Side-chain replacements in a nanobody against a Micrococcales antitoxin protein

The target was the antitoxin Xre/MbcA/ParS-like toxin-binding domain-containing protein from Micrococcales.

Target sequence: MDSTTFVQVMQEIGTAGLSQTEVARAVGASPRTVQTWAAGSNQPRGVRAQRLLDVRLMVQKLGDIYTAEGIRIWLHSRNEHLGLTRPIDRLSQGDVDEVLREVESLHGGW

Starting nanobody, numbered sequentially rather than by an antibody scheme: DVQLQESGGGLVQAGGSLRLSCAASGSIFSLDLMGWWRQAPGKEREFVARIRRDGKTKLADSVKGRFTISIDSAENTLALQMNRLKPEDTAVYYCFAIDVNRYWGQGTQVTVSS

All structures and binding changes described here were computed predictions, not laboratory measurements.

The first mutant was D32F/R102S. In the nanobody's CDR1, D32 lay against target Y66. In CDR3, R102 formed a salt bridge with target E102, hydrogen-bonded to H81 and S105, and touched L106. Predicted binding was greatly reduced, and the complex could not be modelled reliably. Losing the arginine's polar network was a plausible cause, although the phenylalanine may have contributed.

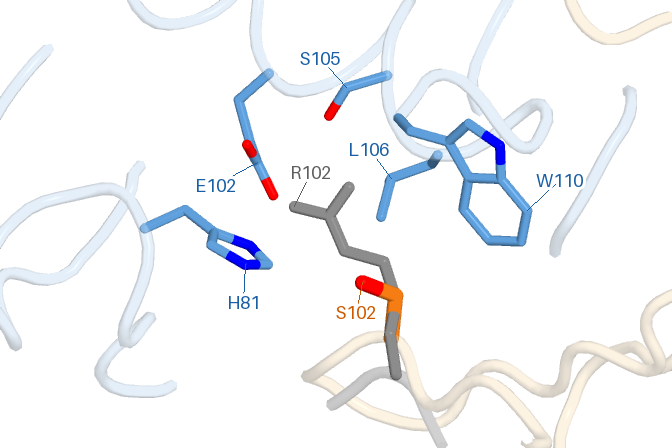
R102S with target H81, E102, S105, L106 and W110, showing the old side chain in gray, the new one in orange and target residues in blue. Throughout, dashed lines are the polar contacts of just the one model drawn; a bond that most other predictions lack is treated as absent in the text.

Next came R52P/N101D. R52, in CDR2, hydrogen-bonded to the backbone of target G63 and touched I65, while N101, in CDR3, only grazed target E80. The mutant ranked far lower, with no dependable placement. Proline could not have donated that hydrogen bond, and aspartate may have been repelled by E80.

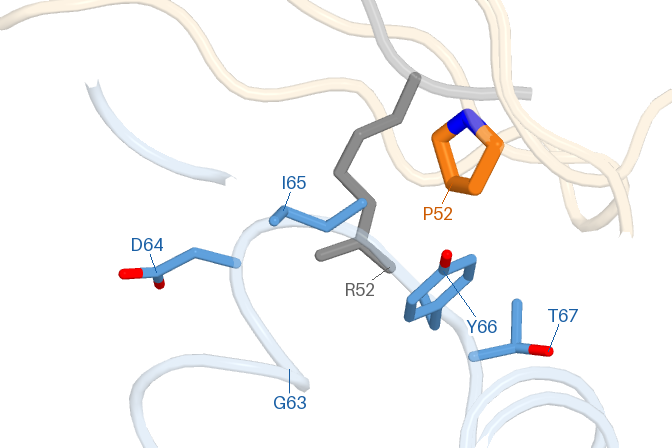
R52P beside target G63, D64, I65, Y66 and T67.

L33S/R102K changed the CDR1 leucine resting on target I65, along with the arginine that reached target H81, E102, S105 and L106. Predicted affinity fell, and the binding geometry was uncertain. Since lysine preserved the charge, the loss of leucine's hydrophobic surface seemed the likelier explanation.

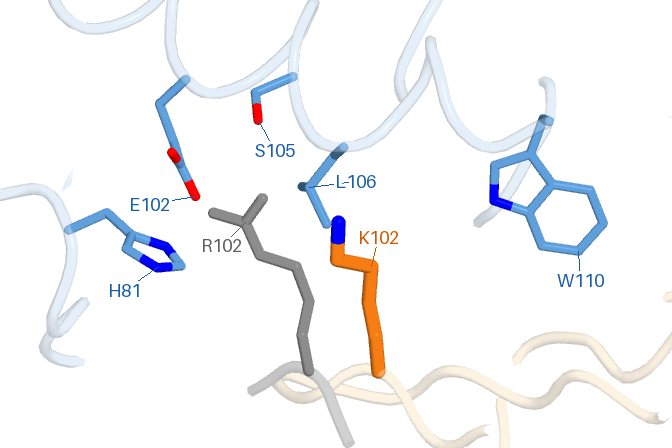
R102K among target H81, E102, S105, L106 and W110.

D32P replaced only the aspartate lying against target Y66. It was predicted to be deleterious. No trustworthy model of the complex emerged, but proline's constrained backbone may have reshaped CDR1.

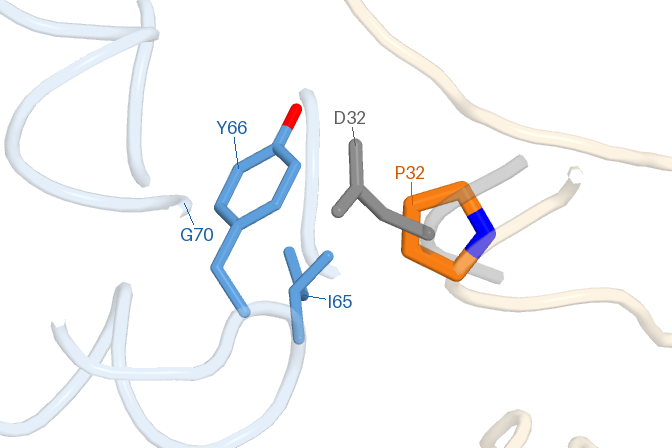
D32P near target I65, Y66 and G70.

I98K/R102L altered CDR3, where I98 touched target I65 and Y66, and R102 held its network around target E102 and S105. Predicted affinity fell steeply, leaving the new contacts unresolved. The pair would have put a charge against a hydrophobic patch and removed one from polar partners, and either could have been costly.

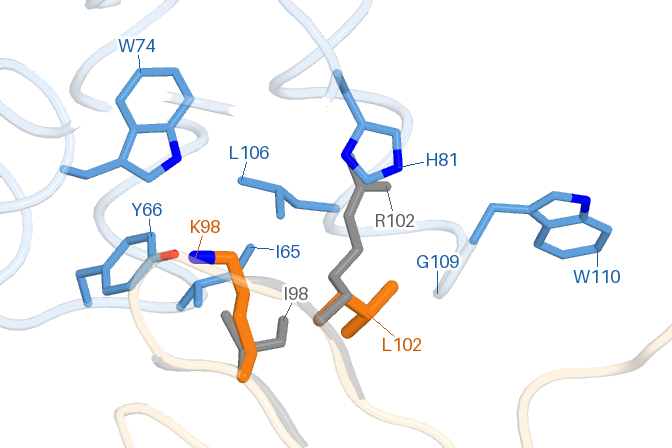
I98K/R102L laid onto the parent's pose, with target I65, Y66, W74, H81, L106, G109 and W110.

V100A trimmed the CDR3 valine that touched target S77. This mutant ranked lower and could not be placed with confidence. Alanine may have been too small to preserve the valine's packing.

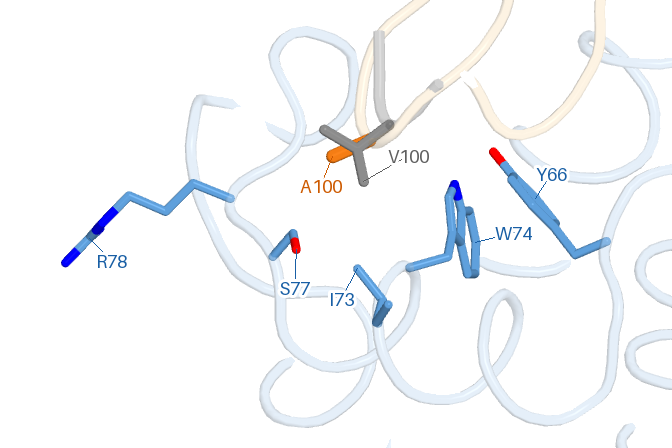
V100A with target Y66, I73, W74, S77 and R78.

One position earlier, D99I replaced a residue that hydrogen-bonded to target Y66 through its own backbone. Predicted binding was sharply reduced, with no reliable complex. That contact did not explain the result, since isoleucine has the same backbone atoms. Perhaps the aspartate helped to shape CDR3.

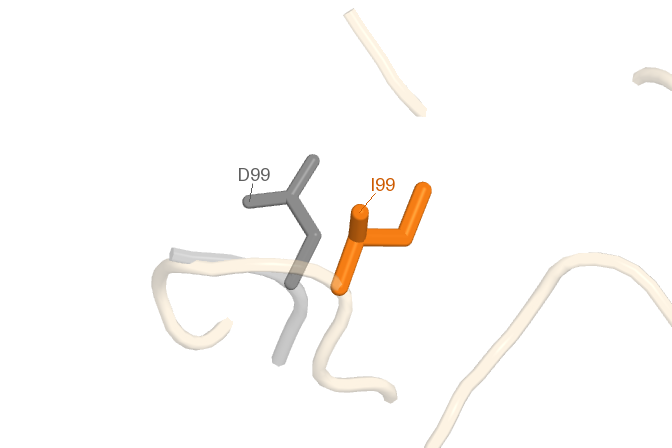
D99I, with no target residue near enough to be drawn.

I98P/D99N changed both the isoleucine against target I65 and Y66 and the aspartate whose backbone bonded to Y66. The pair was predicted to be strongly deleterious, and its position on the target was unclear. Proline could have distorted the loop, though the lost charge might also have mattered.

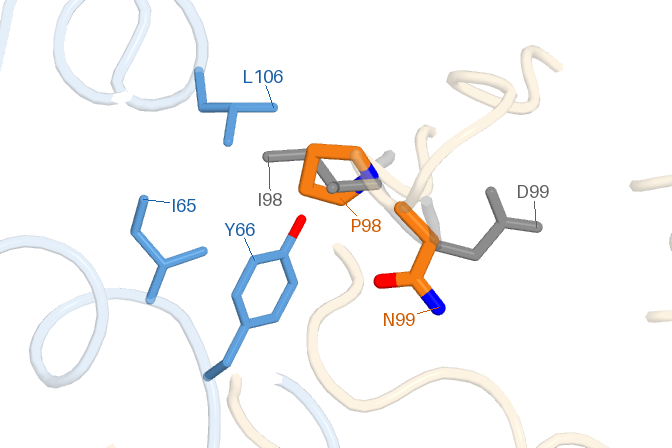
I98P/D99N beside target I65, Y66 and L106.

In L33I/I98T, both original residues touched target I65, and I98 also met Y66. The mutant ranked far lower, without a credible bound arrangement. That patch may have tolerated altered branching or added polarity poorly. The starting nanobody therefore remained the parent sequence.

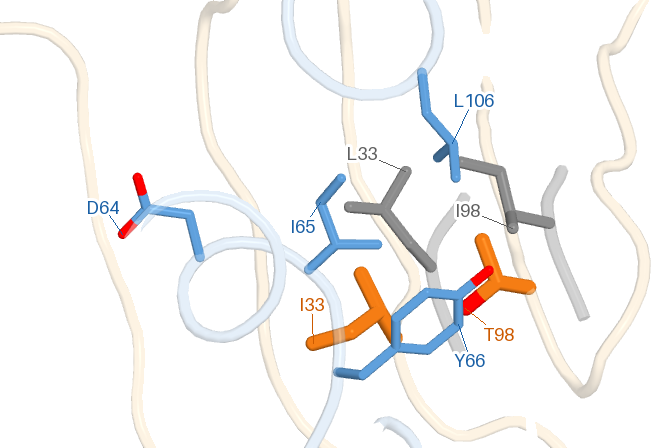
L33I/I98T facing target D64, I65, Y66 and L106.

N101V replaced the asparagine that only brushed target E80. Predicted binding was greatly improved, and this became the parent sequence. The valine settled against target H81, and the nanobody shifted. Its L33 and F47 now touched target W110, and its K58 bonded to the W110 backbone. Meanwhile, nanobody R45, V100 and R102 lost their packing against target W110, S77 and H81, respectively. A compact nonpolar group probably suited the histidine ring, though the repositioning may have supplied part of the gain.

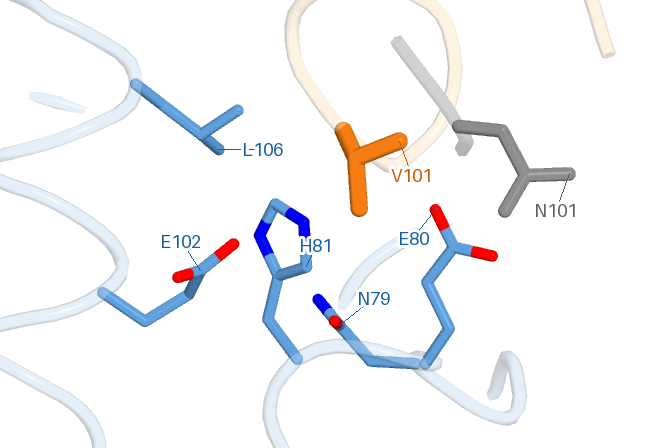
N101V with target N79, E80, H81, E102 and L106.

V101Y then exchanged that valine on target H81 for tyrosine. Predicted affinity fell sharply. The tyrosine lay against target E80 instead, while nanobody R102 returned to H81 and nanobody W37 met target W110. The nanobody also lost K58's packing against W110 and a bond from its V100 backbone to target W74. The ring was probably too large for the valine's place.

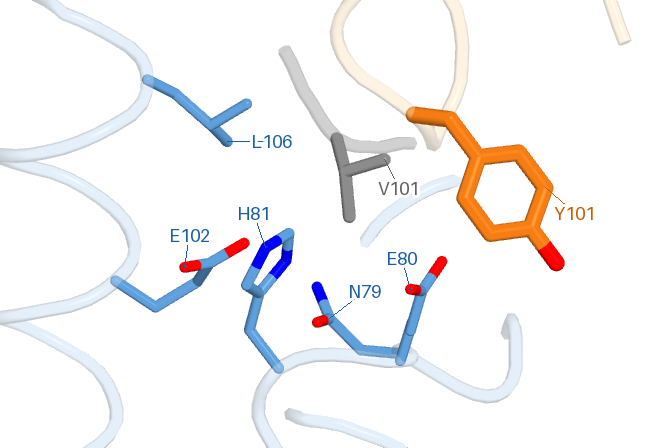
V101Y with target N79, E80, H81, E102 and L106.

R52Y/D99W put aromatic residues in place of the arginine bonded to target G63 and the aspartate whose backbone bonded to target Y66. It ranked far below the parent sequence and gave no dependable structure. Losing the arginine's bond or disturbing CDR3 could each have contributed.

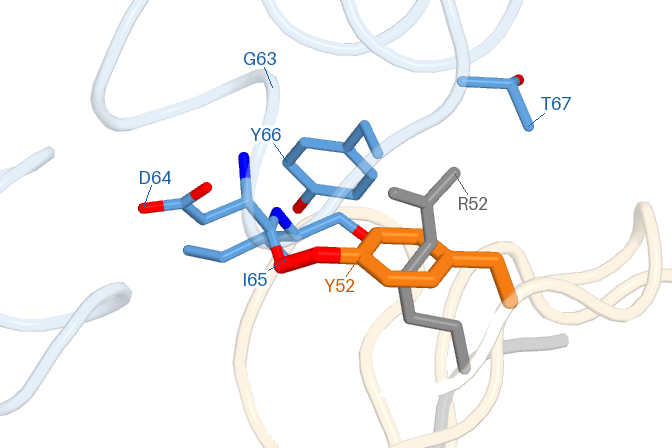
R52Y near target G63, D64, I65, Y66 and T67.

F29S/R102K followed. F29, in CDR1, had no consistent target contact, while R102 by now bonded to the backbone of target S105 and L106 and leaned on L106. Predicted affinity rose, and both replacements were carried forward. Lysine kept the same contacts and serine made no steady ones, so the contacts did not explain the gain. The result did suggest that L33S had been the liability in L33S/R102K, although the parent sequence had since changed.

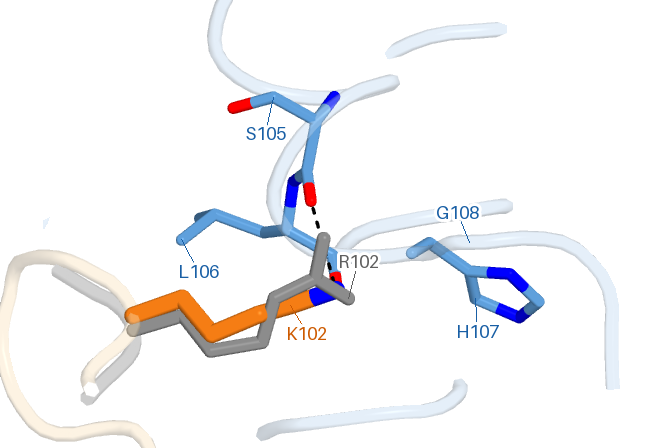
R102K alongside target S105, L106, H107 and G108.

K58S/I98F changed the CDR2 lysine that touched target W110 and bonded to its backbone, plus the isoleucine now against target I65 and L106. Predicted binding was greatly reduced, and the placement became unreliable. Phenylalanine may have crowded the hydrophobic patch, or serine may have fallen short of W110.

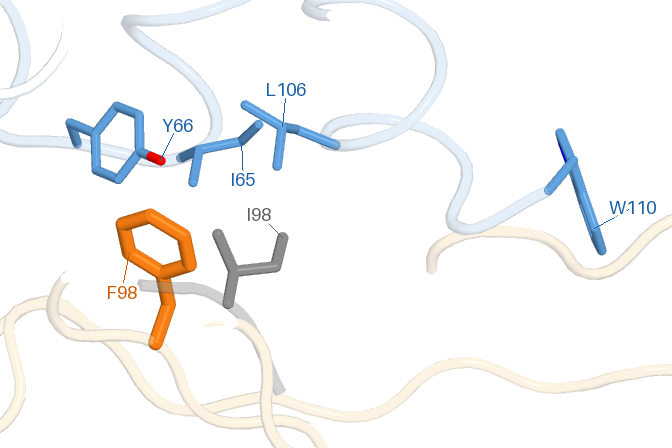
I98F among target I65, Y66, L106 and W110.

D32W/F96Y replaced the aspartate against target Y66 and the CDR3 phenylalanine against target W110. The pair was predicted to be beneficial and joined the parent sequence. Tryptophan spread across target Y66, T67 and G70, whereas tyrosine had no persistent contact. Nanobody W37 and R45 gained contacts with target G109, and V101 with target E80. Nanobody L33 and F47 left W110, and R50 lost a salt bridge to target D64. The broad indole surface plausibly helped, but neither replacement was tested alone.

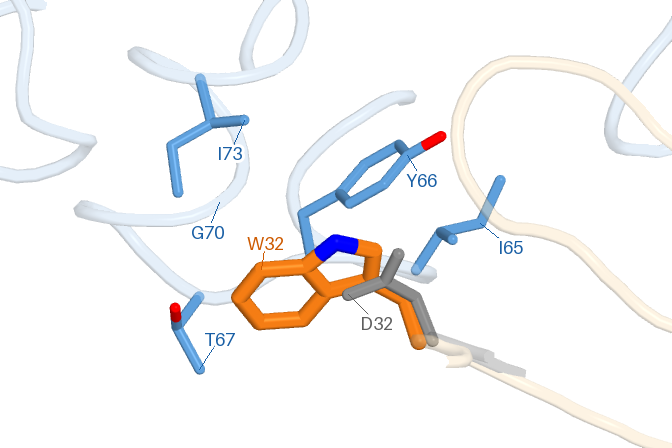
D32W with target I65, Y66, T67, G70 and I73.

V100G/K102L came next. V100 touched target S77 and N79 and bonded through its backbone to W74, while K102 rested on target L106 and bonded to the backbone of S105, G108 and W110. The mutant ranked far lower, with its geometry unresolved. Glycine may have loosened the loop, and leucine's side chain could not have supplied the lysine's hydrogen bonds.

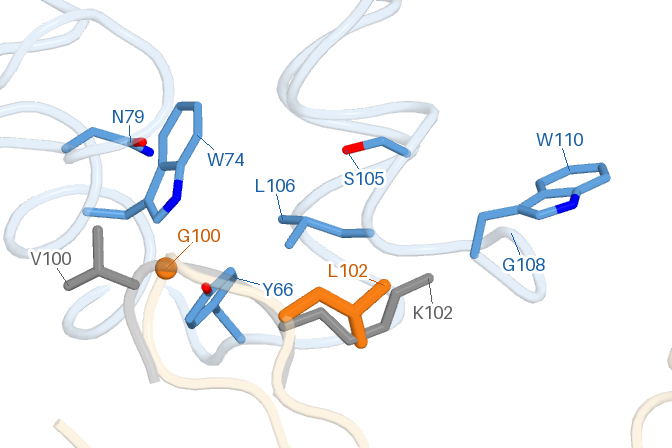
V100G/K102L laid onto the parent's pose, with target Y66, W74, N79, S105, L106, G108 and W110.

R52G removed the side chain that bonded to the backbone of target G63. Predicted affinity fell. Glycine made no lasting contact, and although nanobody R50 gained a bond to the backbone of target D64, this apparently did not compensate.

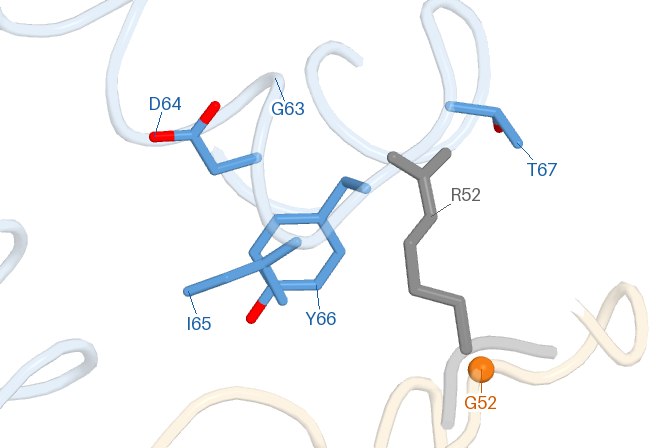
R52G beside target G63, D64, I65, Y66 and T67.

W32A/V101N changed the tryptophan spanning target Y66, T67 and G70 and the valine against target E80 and H81. Predicted binding was reduced. Alanine reached only Y66, and asparagine merely skimmed E80. Among other adjustments, nanobody I98 traded target L106 for Y66, and V100 lost target N79. Thinner packing at the replaced positions probably explained the decline, though their shares could not be separated.

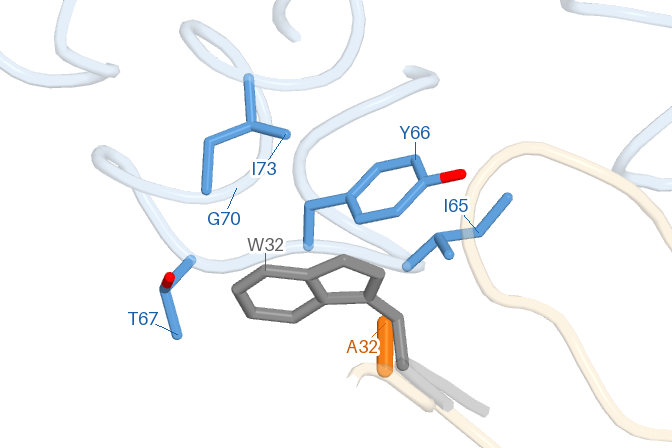
W32A near target I65, Y66, T67, G70 and I73.

The best design overall was thus F29S/D32W/F96Y/N101V/R102K, which ranked far higher than the starting nanobody and had a confidently predicted interface.

Its sequence was: DVQLQESGGGLVQAGGSLRLSCAASGSISSLWLMGWWRQAPGKEREFVARIRRDGKTKLADSVKGRFTISIDSAENTLALQMNRLKPEDTAVYYCYAIDVVKYWGQGTQVTVSS

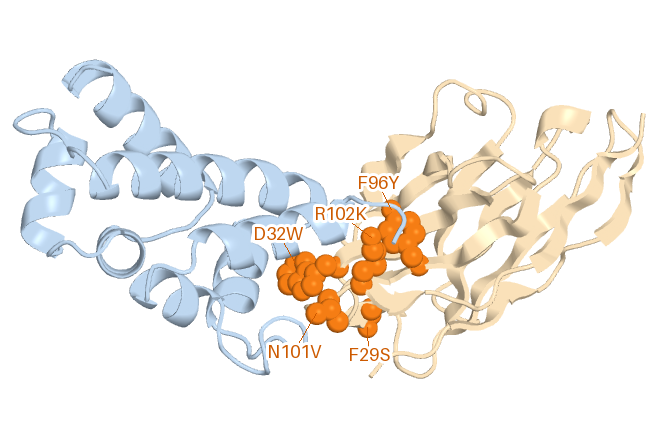
The whole final complex, with the target in pale blue, the nanobody in pale orange and side chains that differ from the start as orange spheres.

So what did this target want from a binder? The predictions favored an interface carried mainly by CDR3, with compact hydrophobic side chains: I98 against target I65 and L106, V100 against target S77 and N79, and V101 against target E80 and H81. That last valine gave the only gain traceable to a single replacement. At nanobody position 102, they favored a long, positively charged hydrogen-bond donor reaching the backbone of the target's C-terminal stretch.

Around that core, the favored nanobody had a broad aromatic at 32 over target Y66, T67 and G70, leucine at 33 against target I65, and arginine at 52 for the backbone of target G63. Its framework residues W37, R45 and W104 held the target's tail around G109.

The predictions argued against shrinking nanobody V100, stripping R52 of its side chain, or placing tyrosine at 101 or proline at 32. With less certainty, because the evidence came from paired replacements, they also disfavored altering I98 or removing the charge at 102. Finally, they favored keeping D99, since every mutant that replaced it ranked far lower, even though its hydrogen bond to the target came from its backbone.